Biochemist: An arginine sits in a loop of our target, a bacterial polyketide cyclase, beside a largely hydrophobic pocket. How does our 64-residue minibinder meet it?

The target sequence is: MPNVRLEENKQTVLAFYQAAINDKDHDAASKLLDHHYVQHNPRIADGLEGFREFVETLKADFPHLRAEVKRIFAEGDHVIAHVHGVRVPGGPETAIVDIFRLEEGRIAEHWDVMQQVPDEARNQNGMF

The starting binder is: MTELERQIQEVEDIIFENYGFYGYSYDDLSDSDDEDDPNSKAGRRRRARELYELLERLIALLNQ

Structure prediction before any mutation:
């Protein structure tokens, strides 16, 4: 089994978070995407042009938004990441699960689900 | 929860409802540069900017 491929796919996704989300550098991030990139988040336009618009909008409107990957898994051609997001450091938090499909070492497809971290919890363990 | 913490959460809730976490589409918005037009890209950017700045100010107050 090609464990090297799975590890490479995870590293590509980690680099993508840094370039696209934390650095907000669409040129750097686009090099990690397949030319036929497919987006399933209904708030983000499809394709590479939609991705460029997304990163530019993020940089303009939410410049301090950050994502930290807490856990990352790879199986087959998919990577799943459990992500701690903040719009403003020190502010309200979001729990995110992102799913990526990679094709020949590039991110070809993206889905997500997300939940705001609530103010109250029935346990003391946190969401991350 | 203090009133300041409640206000912070309320602003984030508004942002999350309208923009999600990762972003939003400007599809179906005009290219008008009229920031007072809620159906324009300029108007939507102004609203996002206002909410984000308010969120930052409230968090700064919390940390004093």
């Amino acid at each position: 089994m090609p464990n090297v491929r799975l590890e490479e796919n995870k590293q590509t996704v980690l680099a993508f978070y840094q370039a696209a989300i934390n650095d907000k550098d669409h040129d750097a991030a686009s090099k990690l995407l397949d030319h036929h990139y497919v987006q399933h988040n209904p708030r983000i336009a499809d394709g590479l042009e939609g991705f460029r618009e997304f990163v530019e909008t993020l940089k303009a409107d939410f410049p301090h938004l950050r994502a930290e990957v807490k856990r990352i898994f790879a199986e087959g051609d998919h990577v799943i990441a459990h992500v701690h997001g903040v719009r403003v450091p020190g502010g309200p938090e979001t729990a995110i699960v992102d799913i990526f499909r990679l094709e020949e070492g590039r991110i070809a497809e993206h889905w997500d689900v997300m939940q705001q971290v609530p103010d109250e919890a029935r346990n003391q363990n946190g969401m991350f | 929860m203090t009133e300041l913490e409640r206000q912070i959460q309320e602003v984030e809730d508004i942002i999350f409802e309208n923009y999600g976490f990762y972003g939003y589409s400007y599809d179906d918005l005009s290219d008008s540069d009229d920031e007072d037009d809620p159906n324009s890209k300029a108007g939507r950017r102004r609203r996002a900017r206002e909410l984000y700045e308010l969120l930052e100010r409230l968090i700064a107050l919390l940390n004093q």

Structural biologist: That is the target's Arg87. Both binder helices lean against it, while the loop between them puts Phe21 and Tyr22 into the pocket. All structures and binding changes here come from a computational model, not from measurement.

Biochemist: What does the binder mutation E12W do?

Structural biologist: It is predicted to impair binding severely. Glu12, in the first helix, forms a salt bridge with target Arg87 and rests against Pro92. With tryptophan the binder cannot be placed reliably, plausibly because a bulky neutral ring cannot replace that charge pair.

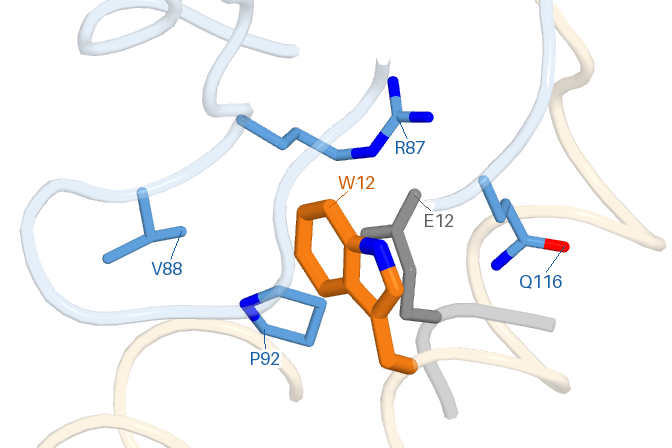
E12W is overlaid on the earlier pose, with the old side chain gray, the new one orange, and target Arg87 and Pro92 blue. Each close-up shows one of several predicted models, with close polar atoms joined by dashes; the description keeps to bonds found in a majority of the models.

Biochemist: And F16Q with R45Y?

Structural biologist: The calculation strongly disfavors the pair and finds no dependable arrangement. Binder Phe16 covers target Thr94, Met114 and Gln116, while Arg45, in the second helix, pairs with target Asp61. Either loss could be responsible.

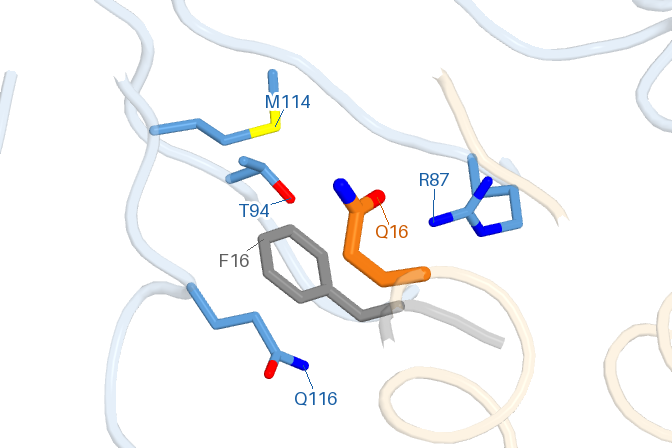
F16Q is overlaid on the earlier pose near target Thr94, Met114 and Gln116.

Biochemist: What about I8L with R45L?

Structural biologist: That variant is expected to reduce affinity sharply, and its placement is uncertain. Leucine may fit target Pro92 differently from binder Ile8, and it cannot keep Arg45's salt bridge. The effects cannot be separated.

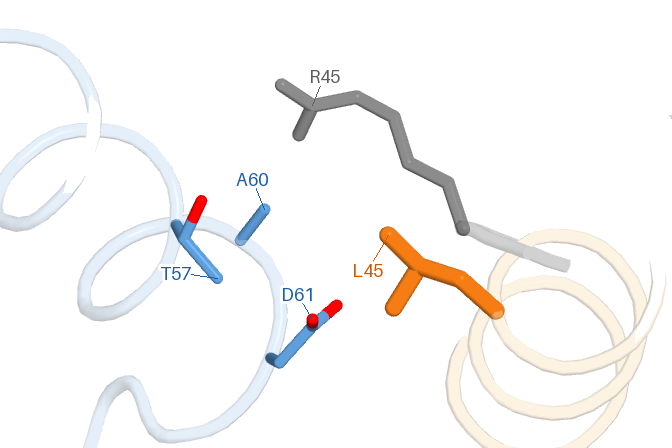
R45L is shown near target Thr57, Ala60 and Asp61.

Biochemist: How does Y52Q fare?

Structural biologist: It is heavily disfavored, with no trustworthy pose. Tyr52, in the binder's second helix, lies against target Phe62, Pro63, Arg87 and Val88 and hydrogen-bonds to the backbone of His64 and Arg87. Glutamine can hydrogen-bond too, but probably cannot fill the ring's space.

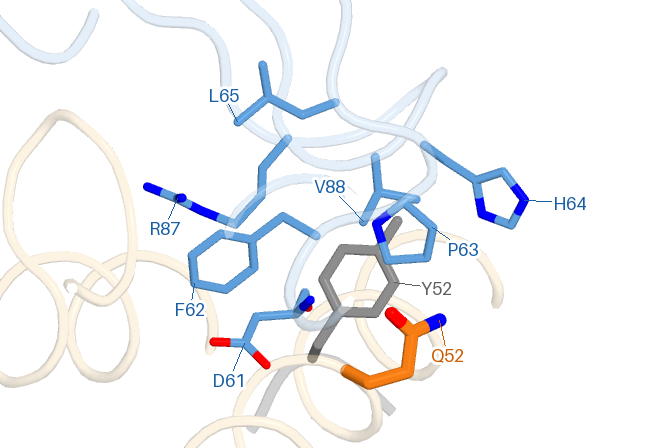
Y52Q is overlaid on the earlier pose among target Phe62, Pro63, His64 and Arg87.

Biochemist: Y24R together with L55G?

Structural biologist: They are predicted to impair binding greatly, leaving the complex unresolved. Binder Tyr24 contacts target Arg43, Thr57 and Asp61, and binder Leu55 meets target Arg87 and Val88. Glycine removes a packing side chain and may loosen the helix, though the arginine could also contribute.

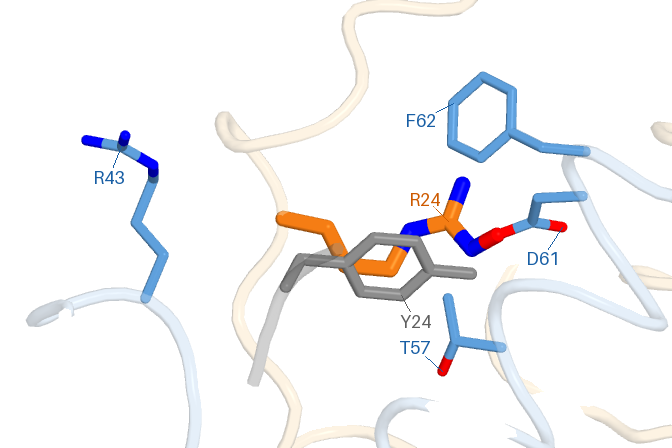
Y24R is shown with target Arg43, Thr57 and Asp61.

Biochemist: And L55I alone?

Structural biologist: It is strongly disfavored, and no reliable pose emerges. Isoleucine branches nearer the backbone than leucine, so shape may matter against target Arg87 and Val88, but the contacts do not explain so large an effect.

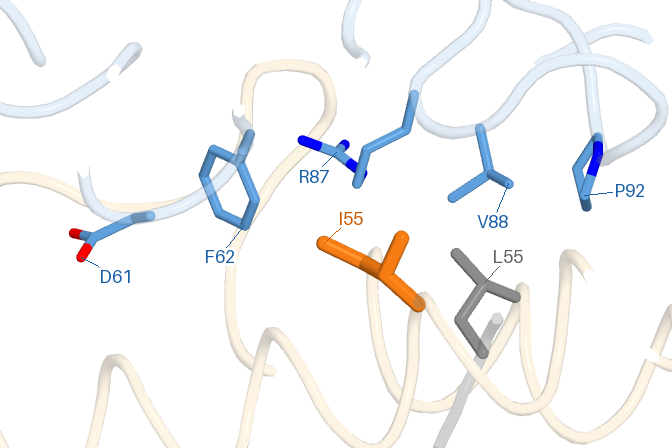
L55I is overlaid on the earlier pose beside target Arg87 and Val88.

Biochemist: What happens with Q9R?

Structural biologist: It is expected to enhance affinity. Gln9, in the binder's first helix, simply rests on target Asp119. Arginine adds a salt bridge there and a hydrogen bond to the target's Val117 backbone, apparently outweighing binder Tyr52's lost bond to target Arg87. This variant becomes the incumbent, the design that further mutations build on.

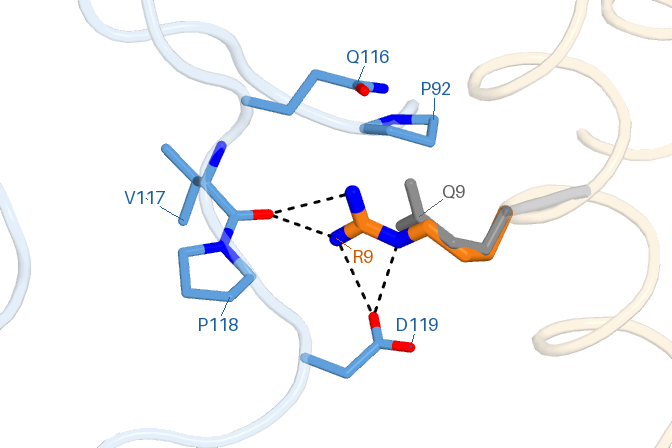
Q9R is shown with target Val117 and Asp119.

Biochemist: And Y52Q on that background?

Structural biologist: Again it is predicted to impair binding severely, with no settled pose. Arg9 evidently cannot compensate for removing the ring from target Phe62 and Pro63.

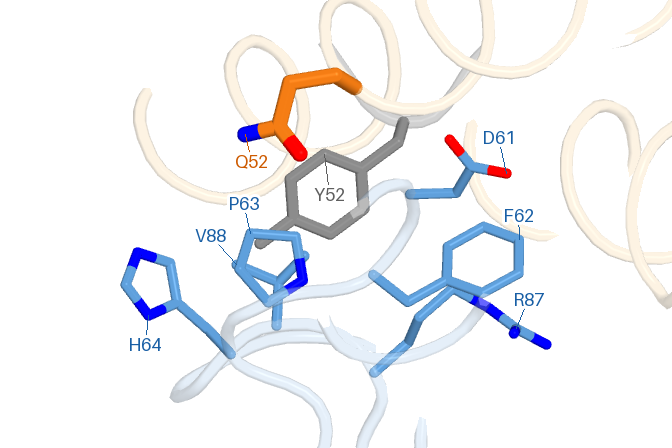
Y52Q is overlaid on the incumbent's pose near target Phe62, Pro63 and Val88.

Biochemist: How about R9V with D13I?

Structural biologist: The calculation disfavors it heavily and cannot position the binder with confidence. These nonpolar side chains can reproduce neither Arg9's bonds to target Val117 and Asp119 nor binder Asp13's hydrogen bond to target Gln116.

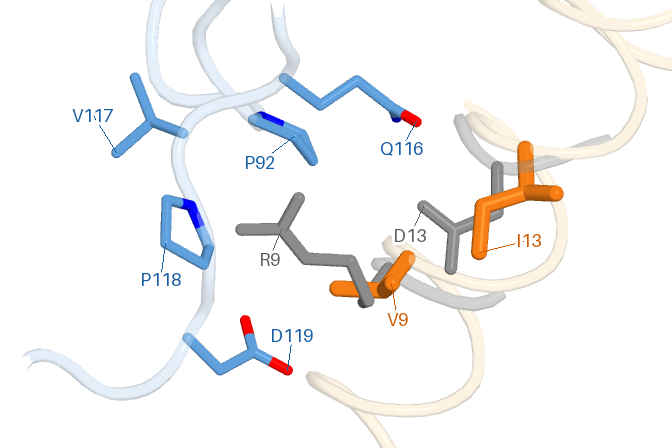
R9V and D13I are overlaid on the incumbent's pose near target Gln116, Val117 and Asp119.

Biochemist: E12L with G20D?

Structural biologist: They are expected to reduce affinity greatly, and the pose is uncertain. Both original residues hold target Arg87, Glu12 by charge and Gly20 through its backbone. Leucine removes the charge, while aspartate may strain the binder's loop.

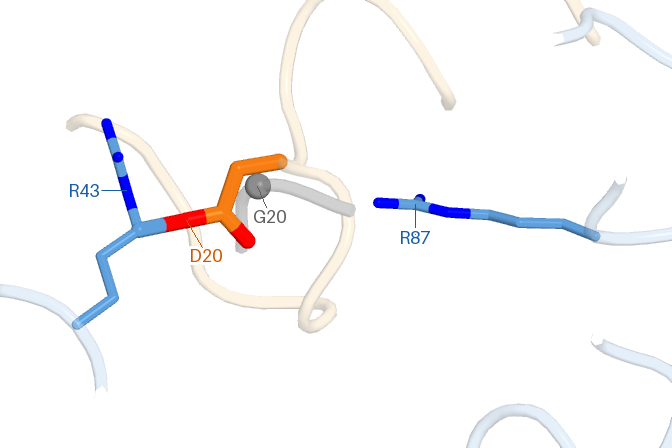
G20D is shown with target Arg43 and Arg87.

Biochemist: What does R9E do?

Structural biologist: It is predicted to impair binding. Glutamate touches target Pro92 and Asp119, and binder Tyr52 regains its bond to target Arg87, but a negative charge now faces Asp119. Repulsion there would fit arginine's advantage over glutamine.

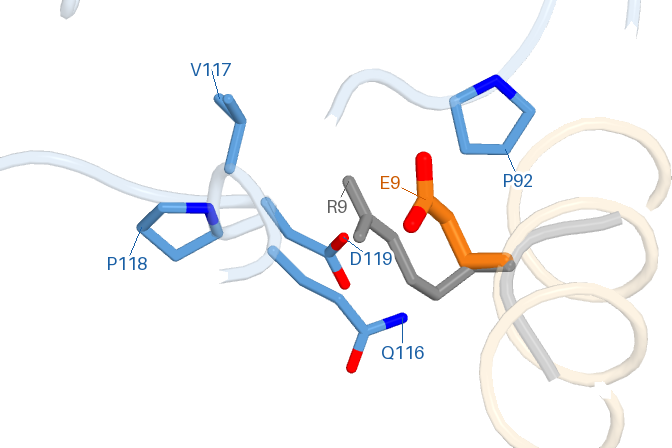
R9E is shown with target Pro92 and Asp119.

Biochemist: And L62K?

Structural biologist: It is favored by the calculation and joins Q9R in the incumbent. Leu62, near the end of the binder's second helix, has no steady target contact, and lysine only grazes target Gly90. Binder Tyr52 recovers its bond to target Arg87, while binder Asn18 loses one to target Arg43. Lysine may suit an exposed position, but the contacts explain little.

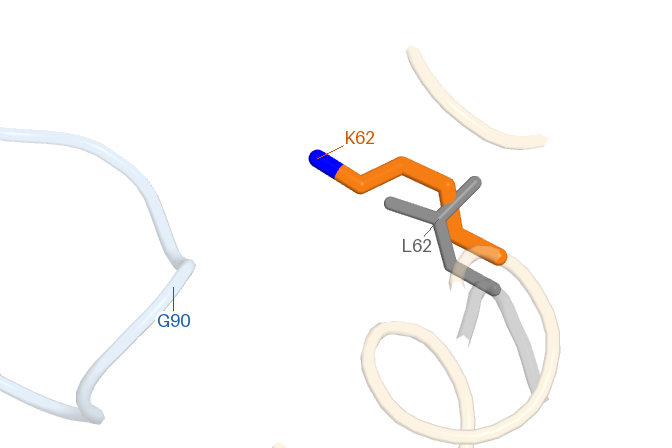
L62K is shown near target Gly90.

Biochemist: What of E12L with Y52L?

Structural biologist: This is expected to reduce affinity sharply, with no credible placement. Leucines offer neither Glu12's salt bridge to target Arg87 nor Tyr52's ring and hydrogen bonds, so both sides of that grip probably suffer.

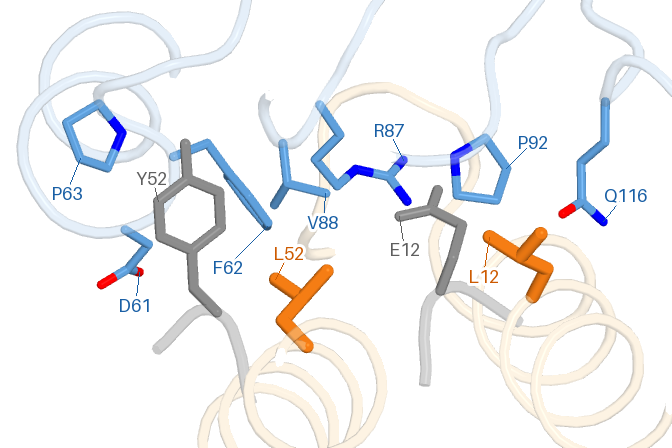
Y52L and E12L are shown with target Phe62, Arg87 and Pro92.

Biochemist: E17W with D27R?

Structural biologist: Predicted binding is essentially unchanged, so neither is kept. Trp17 makes a backbone hydrogen bond to target Arg43, which glutamate only brushes. Arg27 removes a like charge near target Glu53 but scarcely reaches it. Binder Tyr22 gains contact with target Asp112 and binder Tyr24 leaves Arg43, so small effects may cancel.

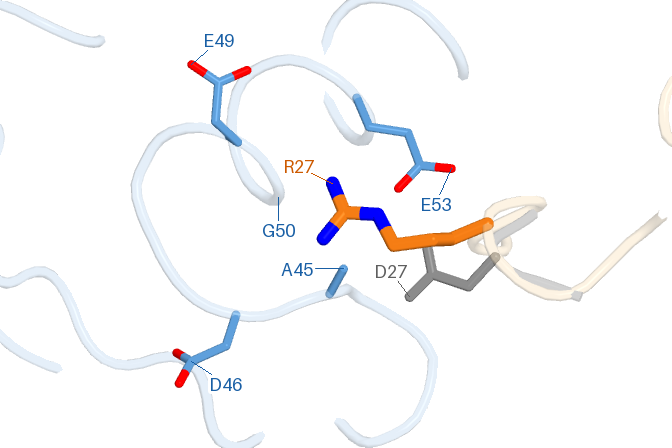
D27R is shown near target Ala45, Glu49 and Glu53.

Biochemist: How does F21V come out?

Structural biologist: It is predicted to impair binding greatly. Phe21 spans target Leu65, Gly85, Val86, Arg87, Thr94, Ile96 and Met114. Valine keeps the backbone bond to Arg87 but nestles only against Thr94 and Met114, presumably leaving the pocket underfilled. Binder Phe16 also loses target Met114.

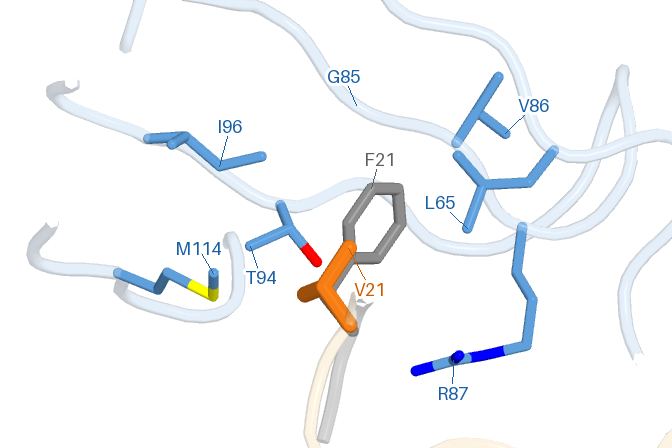
F21V is shown among target Leu65, Thr94, Ile96 and Met114.

Biochemist: And R49L?

Structural biologist: The calculation strongly disfavors it. Arg49, in the binder's second helix, has no stable target partner, and leucine merely skims target Ala60 and Asp61. The binder's loop contacts shift: Tyr24 gains target Thr57 and Asp61 but loses Arg43, while binder Phe21 loses its bond to target Arg87 and binder Tyr26 leaves Thr57. The cause may be indirect.

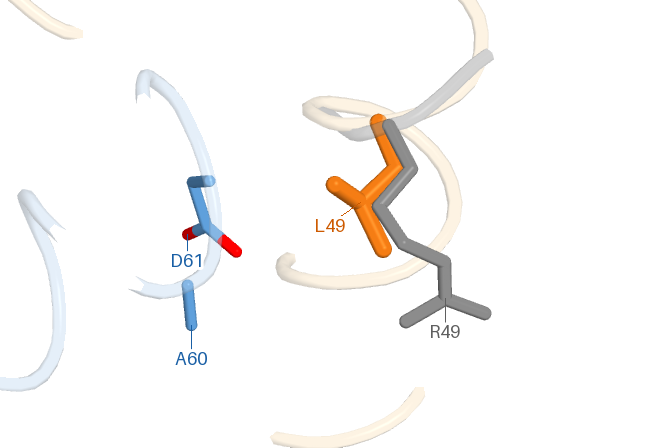
R49L is shown beside target Ala60 and Asp61.

Biochemist: What about Y24A with D27S?

Structural biologist: The pair is predicted to improve binding, and both enter the incumbent. By now Tyr24 rests only on target Arg43, and alanine lightly touches Arg43 and Thr57. Serine removes Asp27's negative charge near target Glu53, and the backbones of binder Tyr26 and Ser27 now hydrogen-bond to that glutamate. Relieved repulsion may help, but neither mutation is isolated, and the variant containing D27R removes that charge without a net gain.

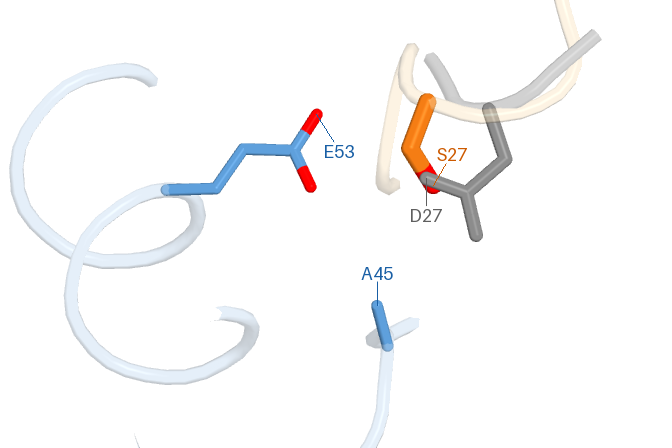
D27S is shown with target Ala45 and Glu53.

Biochemist: I15N with F16N?

Structural biologist: They are expected to reduce affinity greatly. In the binder's first helix, position 15 loses target Phe62 and position 16 loses target Met114. Asn16 hydrogen-bonds to target Arg43, Arg87 and Gln116, but these polar contacts apparently cannot repay the lost hydrophobic burial.

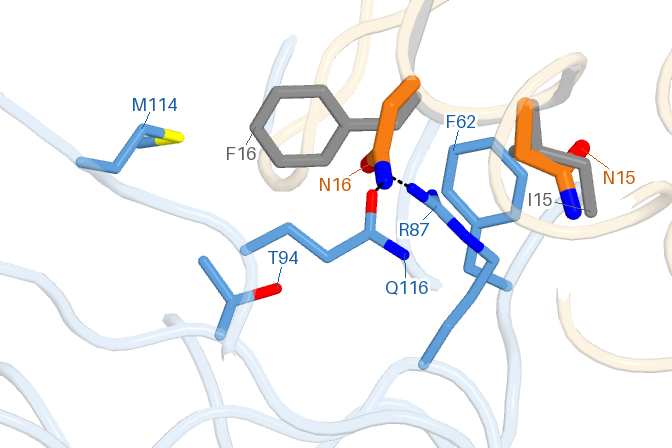
F16N and I15N are shown with target Phe62, Arg87, Met114 and Gln116.

Biochemist: And N18M with F21V?

Structural biologist: That variant is disfavored by the calculation. Met18, like asparagine, hardly reaches target Arg43. Val21 gives up target Leu65, Gly85 and Val86, and binder Tyr52 loses its hydrogen bonds to the target backbone. An underfilled pocket would agree with F21V alone.

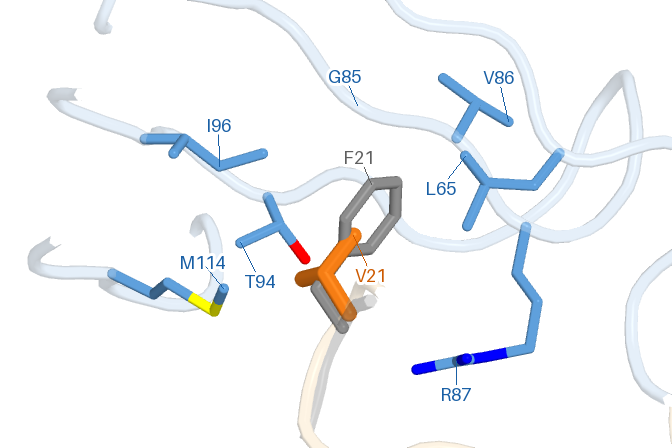
F21V is shown with target Leu65, Gly85, Val86 and Ile96.

Biochemist: Which design ranks best overall?

Structural biologist: The incumbent carrying Q9R, Y24A, D27S and L62K. It is predicted to bind far better than the start, with a confidently modelled interface.

Its sequence is: MTELERQIREVEDIIFENYGFYGASYSDLSDSDDEDDPNSKAGRRRRARELYELLERLIALKNQ

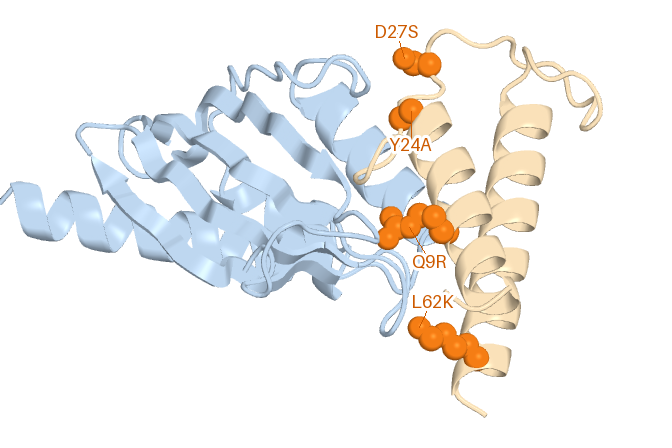
The final complex shows the target in pale blue and the binder in pale orange, with side chains that differ from the start as orange spheres.

Biochemist: So what does this target want from a binder?

Structural biologist: The predictions favor aromatic packing around target Arg87. Binder Phe21 fills the pocket, Tyr52 lies across the neighboring loops, and Ile15, Phe16 and Leu55 supply hydrophobic support. Binder Tyr22 also sits in the pocket, bonded to target Asp98, though no variant tests it.

They also favor matching charges, with binder Glu12 facing target Arg87 and binder Arg9 facing target Asp119. At the edges they prefer lysine at binder position 62 and the small Ala24 and Ser27 together.

They disfavor shrinking the rings at binder positions 21 and 52, making 15 and 16 polar together, or putting an acid at 9. Even isoleucine at 55, or leucine for the seemingly idle Arg49, carries a large predicted cost.